Engineer: What kind of surface does the binder cover on this target, a bacterial DUF4442 domain-containing protein?

The target sequence is: MIQADKILIKARYSVFYRWLLNIALDRMVPFNKPHGFKVIELEEYRLKTSLPYKRRNFNHIRGLHACGLATLSEFTTGFLLLSALGMKKYRMIMQRLEMNYHYQGKMTATAEFIISKEWIEEKIAKPLQTNDSVVVPCEIKIHDVQGNHLTTGLVYWQFKNWASVKTKT

The starting design, a 64-residue minibinder, is: SDDDEDEEAQTRRESRILRNYVAALKARDDWEEAVFVAEILIGDSPRNRPAAIALKIEAERKLQ

Here is the predicted structure of the unmutated complex.
Amino acid sequence: MIQADKILIKARYSVFYRWLLNIALDRMVPFNKPHGFKVIELEEYRLKTSLPYKRRNFNHIRGLHACGLATLSEFTTGFLLLSALGMKKYRMIMQRLEMNYHYQGKMTATAEFIISKEWIEEKIAKPLQTNDSVVVPCEIKIHDVQGNHLTTGLVYWQFKNWASVKTKT
Amino acid sequence: SDDDEDEEAQTRRESRILRNYVAALKARDDWEEAVFVAEILIGDSPRNRPAAIALKIEAERKLQ
């Protein structure tokens, strides 16, 4: 991953660099590659992604698989946080994932996650000044392309300062 | 259509996007960007690796 920051910045404004970003993400997270996730909109504090309505993502009744929707929720929240915070700033691990399924997915689904600089400071940066770790619930909703609300997810991301980990050399 | 046909169509679109972007880089002599793009593809795109290696070699010659 040479110059990941350059790709992230350019992908906000360039279709070509967004395409490159999607290739790099498939390599960085091999579990996600078979599902065909795409970053379709990227801003400093906003990310929109998609899960395509393709057979490889179907359950037994041709609906989008529940675990595919869950994985999209984990990916979308986690990647925006990595992008906004910087890839090396904190160690991030998902602690818990809660999904509610409201409507069957019968077409391409999109997830959108939005944060702010103030939210990051309050929920992540300040707590980590006095604690070794923090767990932050991130709410995310998935809709299909016609606006049906498919899921509501709570993705609990654990953050740690890398300084608290390096003492094990 | 079936997942296989859609994947083939997507692969062709992606190949066209790459070819068009590389052609634009060459047309404006942007060989530093060509090396950058090639290095990403070599590392992260096995499908495009042979072409990316060729692009990197060409771009590095132009930068000498």

Analyst: The surface is mostly helical. It includes the target's aromatic F16, Y17 and W19, its aliphatic I7, L20, I23 and A24, and its polar or charged Q3, K6, R27 and K33, with K54 and R56 in loops. Every structure and binding effect here is a computed estimate that no experiment has checked.

Engineer: Each step is compared with the parent sequence, the best design so far. What does D2I do in the binder's first helix?

Analyst: Computed binding is about the same, so the parent stays. The starting design has no reliable pose on the target, and the new isoleucine finds no lasting contact.

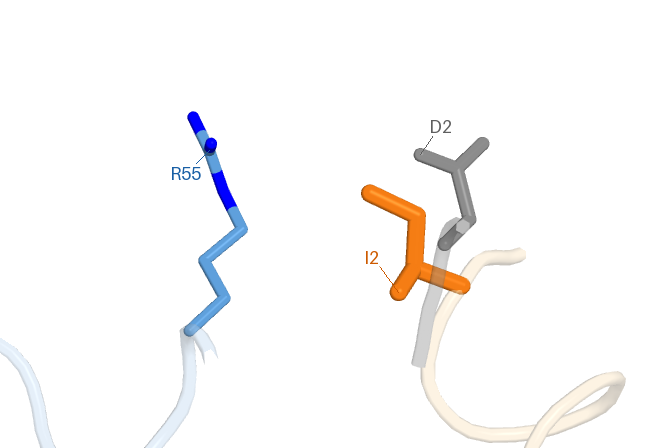
D2I near target R55, with the old binder laid onto the new pose; the old side chain is gray, the new one orange and target residues blue. Only one of the repeated predictions is pictured each time, with dashes for its possible hydrogen bonds; the text counts only contacts that most of the models share.

Engineer: And D6S, further along that helix?

Analyst: Predicted binding again holds level, and the mutation is dropped. Serine removes a negative charge, but the binder's placement is uncertain with either residue.

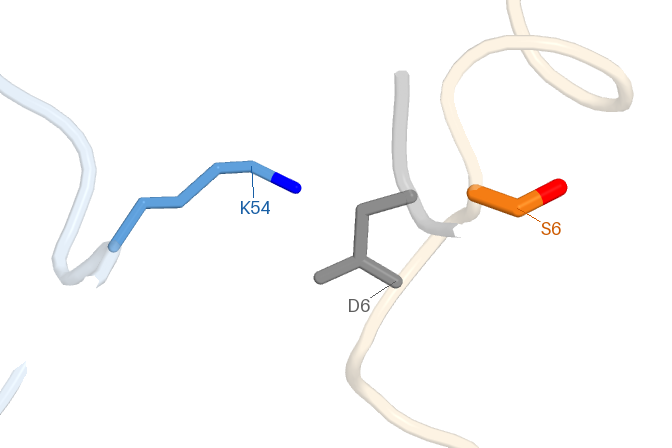
D6S beside target K54.

Engineer: What about D3V with E14K, both in the first helix?

Analyst: The pair is predicted to bind worse and is set aside. Two acids give way to a hydrophobic side chain and a positive one. Neither design docks reliably, so contacts cannot explain the decline.

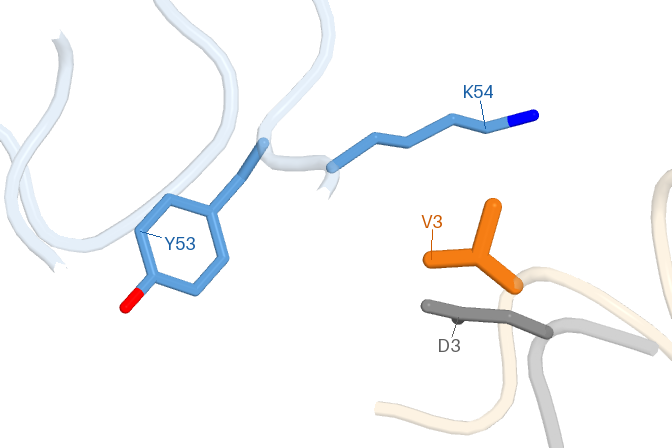
D3V near target Y53 and K54, with the old binder laid onto the new pose.

Engineer: How do D6F and E14L fare in the same helix?

Analyst: Computed binding goes down, and the start remains the parent. Replacing these two acids with hydrophobic residues leaves the pose unsettled, so the cause is unclear.

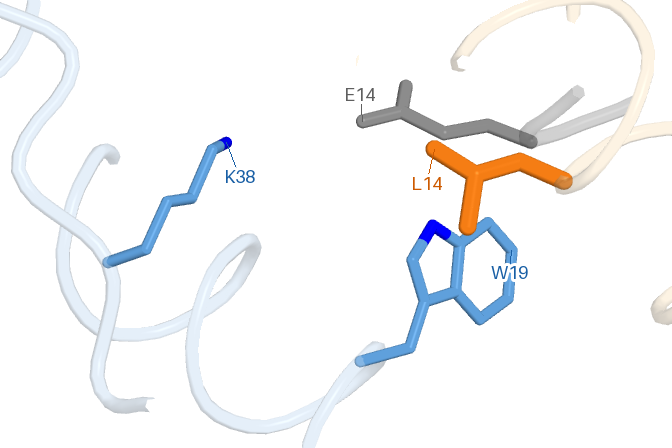
E14L with target W19 and K38.

Engineer: What does D44V do in the second helix?

Analyst: It is predicted to bind far better and becomes the parent sequence. The aspartate version has no dependable pose, whereas valine rests against the target's I23, A24 and R27. Burying a carboxylate is costly, so valine probably suits the nonpolar patch formed by isoleucine, alanine and the carbon stem of arginine. As the only mutation, it gets the credit.

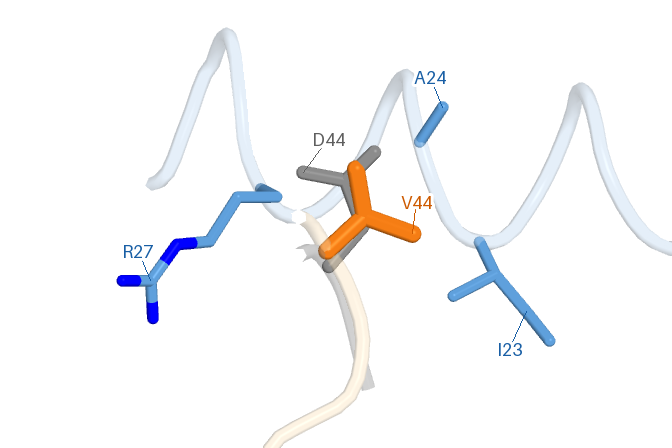
D44V with target I23, A24 and R27.

Engineer: What follows from Y21L in the first helix and E33K in the second?

Analyst: Computed binding goes down sharply, and neither is kept. The binder's Y21 lies against target F16 and Y17, while leucine meets F16 and W19. Its E33 touches and hydrogen-bonds to target Y17, while lysine touches F16 and Y17 without that bond. The pose shifts, and the binder's E14 and I17 lose their packing against target W19 and F16, respectively. Salt bridges form elsewhere but apparently do not compensate. Either mutation could be responsible.

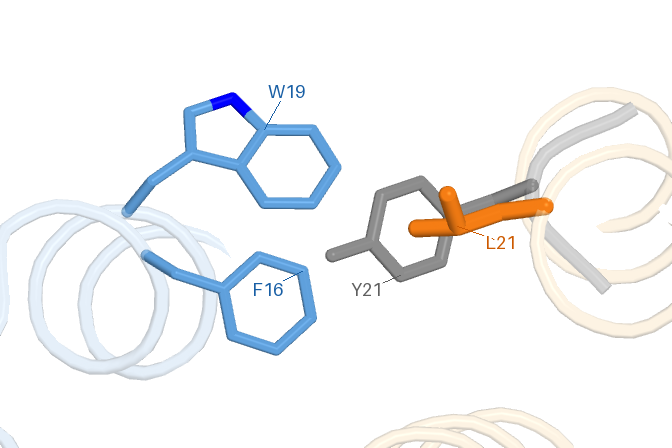
Y21L with target F16 and W19, the old binder laid onto the new pose.

Engineer: And Y21L with P46F, in the third helix?

Analyst: This variant is predicted to bind far worse, so the parent stands. Before, the binder's Y21 meets target F16 and Y17, and its P46 only grazes R27. Afterward, no trustworthy pose remains. Both Y21L variants fare badly, which suggests the ring matters, though neither isolates it.

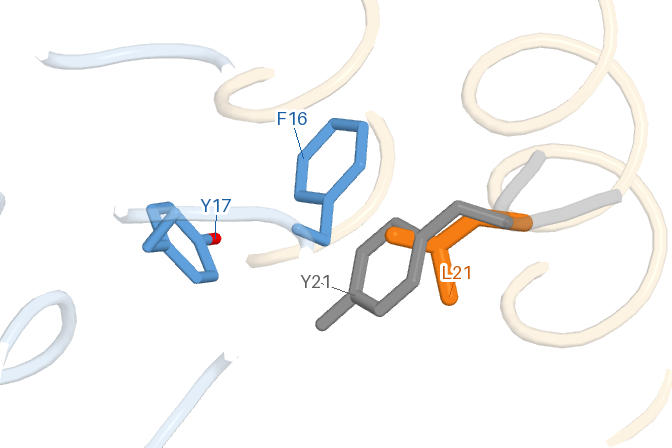
Y21L with target F16 and Y17, the variant laid onto the parent's pose.

Engineer: What about L41I and V44S in the second helix?

Analyst: Computed binding goes down a long way, and the pair is dropped. Binder position 41 touches target L20 with either side chain. At 44, serine retains target I23 but loses A24 and R27. A smaller, polar residue probably covers that patch poorly, in keeping with D44V, although L41I may contribute.

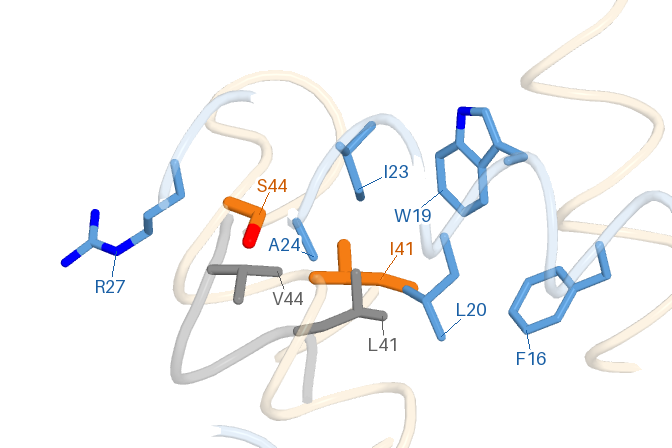
V44S and L41I with target F16, W19, L20, I23, A24 and R27.

Engineer: How does D6F do alongside F36G in the second helix?

Analyst: The design is predicted to bind worse and is not carried forward. The binder's F36 fits against target Q3, K6, I7 and Y17, and glycine holds none of them. Glycine also tends to destabilize helices. At binder position 6, phenylalanine touches target P52 and K54 but gives up aspartate's salt bridge to K54. Either loss could matter.

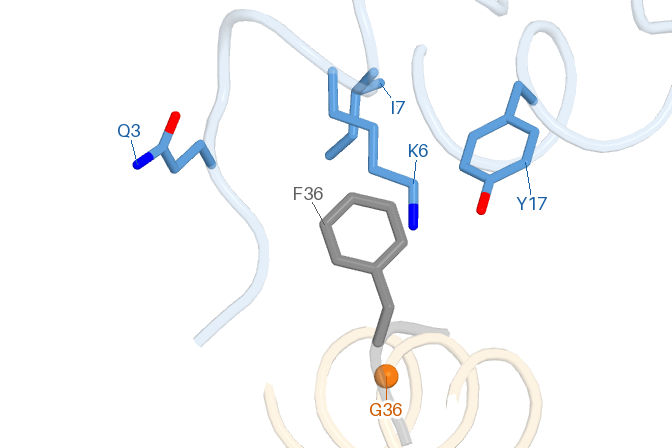
F36G with target Q3, K6, I7 and Y17.

Engineer: What happens with E33N and V44R, both in the second helix?

Analyst: Computed binding goes down steeply, leaving the parent in place. The variant cannot be placed reliably, whereas the parent has E33 bonded to target Y17 and V44 on its nonpolar patch. A long, positive arginine plausibly fits badly beside target R27, but its effect cannot be separated from E33N.

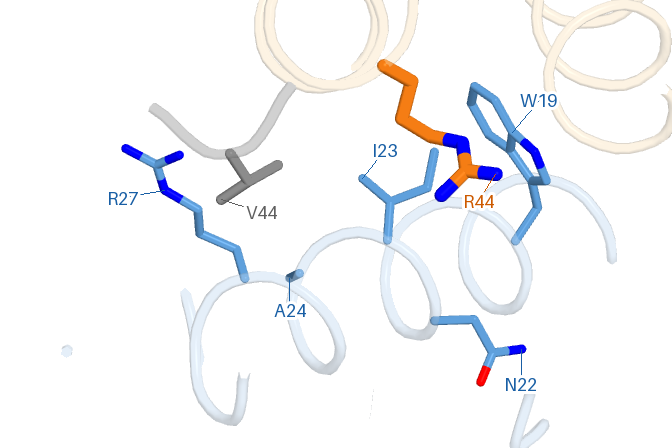
V44R with target W19, N22, I23, A24 and R27, the variant laid onto the parent's pose.

Engineer: And E33W with P46E?

Analyst: That pair is also predicted to bind far worse and is discarded. Tryptophan removes the carboxylate that bonds to target Y17, and glutamate replaces a proline that just brushes target R27. With no dependable pose, there are no new contacts to interpret.

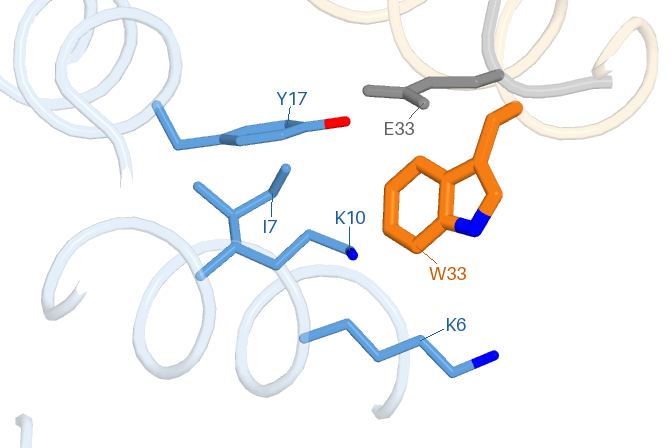
E33W with target K6, I7, K10 and Y17.

Engineer: What do I40V in the second helix and N48L in the third do?

Analyst: Computed binding goes up, making this the parent sequence. Valine keeps isoleucine's contacts with target I7 and L20. The binder's N48 has no consistent partner, but leucine reaches target W19. Covering that indole ring may explain the gain, though the mutations are not separated. It comes despite the loss of some contacts, including the salt bridge from binder D6 to target K54.

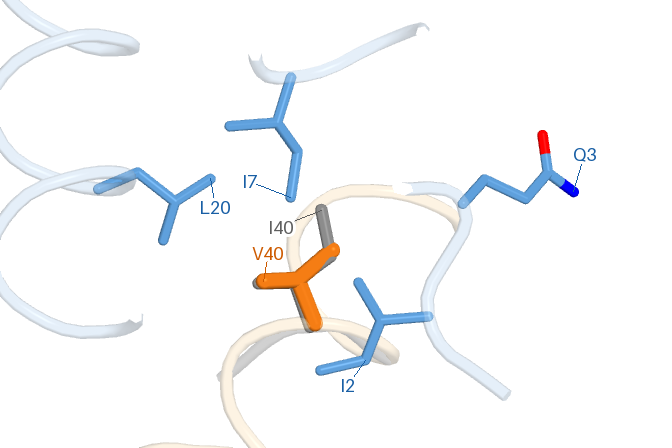
I40V with target I2, Q3, I7 and L20.

Engineer: What about shortening two acids, with E14D and E33D?

Analyst: Predicted binding is essentially unchanged, so the parent stays. The binder's D14 keeps glutamate's contact with target W19 and adds a hydrogen bond to it. Its D33 preserves the bond and packing with target Y17 and adds salt bridges to K6 and K10. The contacts do not explain why these additions bring no gain.

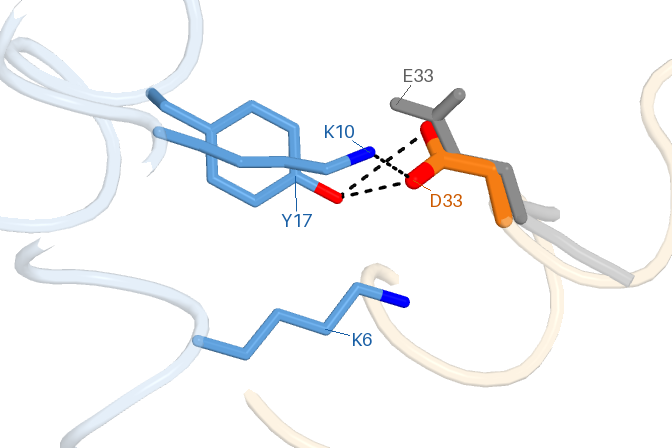
E33D with target K6, K10 and Y17.

Engineer: How about A27T in the first helix and G43K in the second?

Analyst: Computed binding holds steady, and neither is adopted. Binder position 27 has no stable target contact either way. At 43, glycine skims target R27 while lysine lies against I2, with no evident net benefit.

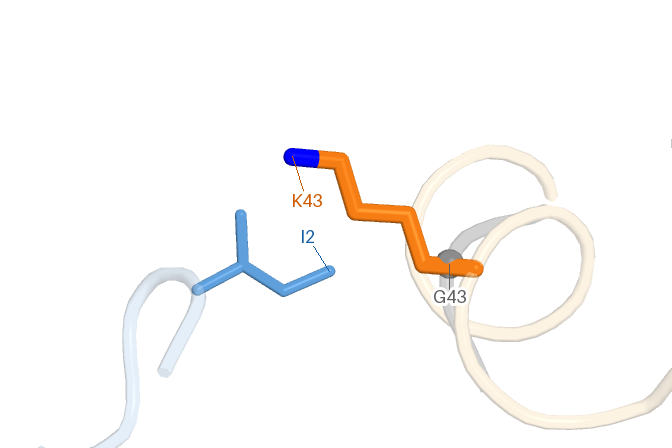
G43K beside target I2.

Engineer: What does V22A do in the first helix?

Analyst: It is predicted to bind about as well as the parent, which is retained. Neither side chain consistently touches the target, which probably explains why trimming it matters little.

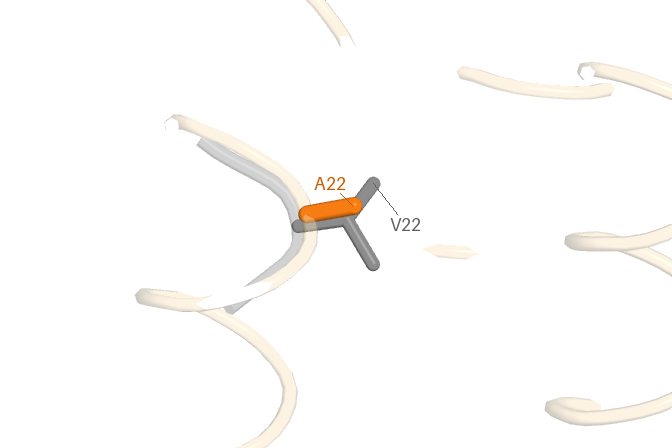
V22A, with no target residue close enough to draw.

Engineer: And D6E with E14D, both in the first helix?

Analyst: The pair is predicted to bind better, and both are kept. The parent's D6 has no lasting contact, while the longer glutamate just reaches target K54 and R56, where negative charge should be welcome. The binder's D14 again adds a hydrogen bond to target W19. That may help, but E14D gives no gain when paired with E33D, so it cannot take sole credit. A salt bridge also forms from binder E33 to target K6, though it appears in level and worse variants too.

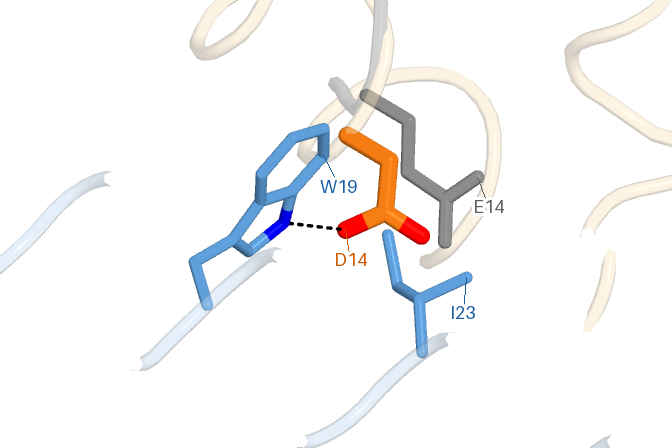
E14D with target W19 and I23.

Engineer: Which design ranks highest overall?

Analyst: The one carrying D6E, E14D, I40V, D44V and N48L. It is predicted to bind far better than the start, with a confidently modelled interface.

Its sequence is: SDDDEEEEAQTRRDSRILRNYVAALKARDDWEEAVFVAEVLIGVSPRLRPAAIALKIEAERKLQ

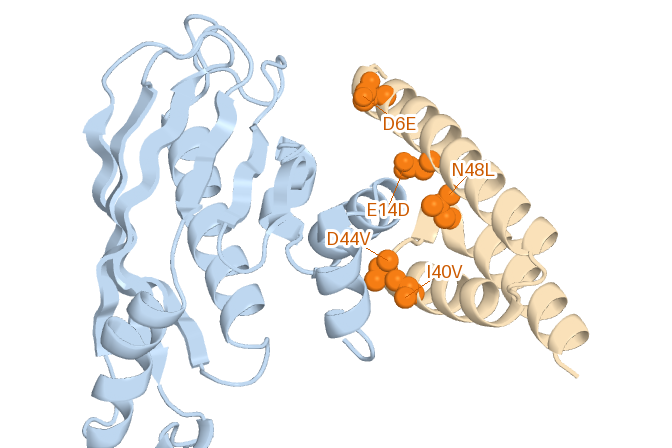
The final complex, with the target pale blue, the binder pale orange and side chains that differ from the start as orange spheres.

Engineer: What does this target want from a binder?

Analyst: The predictions favor hydrophobic cover for its helical face. The clearest case is a compact nonpolar residue at binder position 44, where valine ends up against target A24 and R27. Around it, the binder's I17, Y21 and V37 cover target F16, and its I17, L41 and L48 surround W19. Its V40 and L41 meet target L20, while its aromatic F36 spans Q3, K6, I7 and Y17. Support for these comes from modelled contacts or paired mutations, so it is less direct.

At the edges, the predictions favor acids: aspartate at binder position 14 to bond with target W19, either acid at 33 for Y17 and K6, and perhaps glutamate at 6 near K54 and R56. The binder's R47 and R49 sit near the target's like-charged K33 and R27, respectively, a possible cost that no step tests.

They disfavor charged or polar residues at 44 and, with less certainty, losing the rings at 21 and 36 or the acid at 33. Extra salt bridges alone are no dependable sign of better computed binding.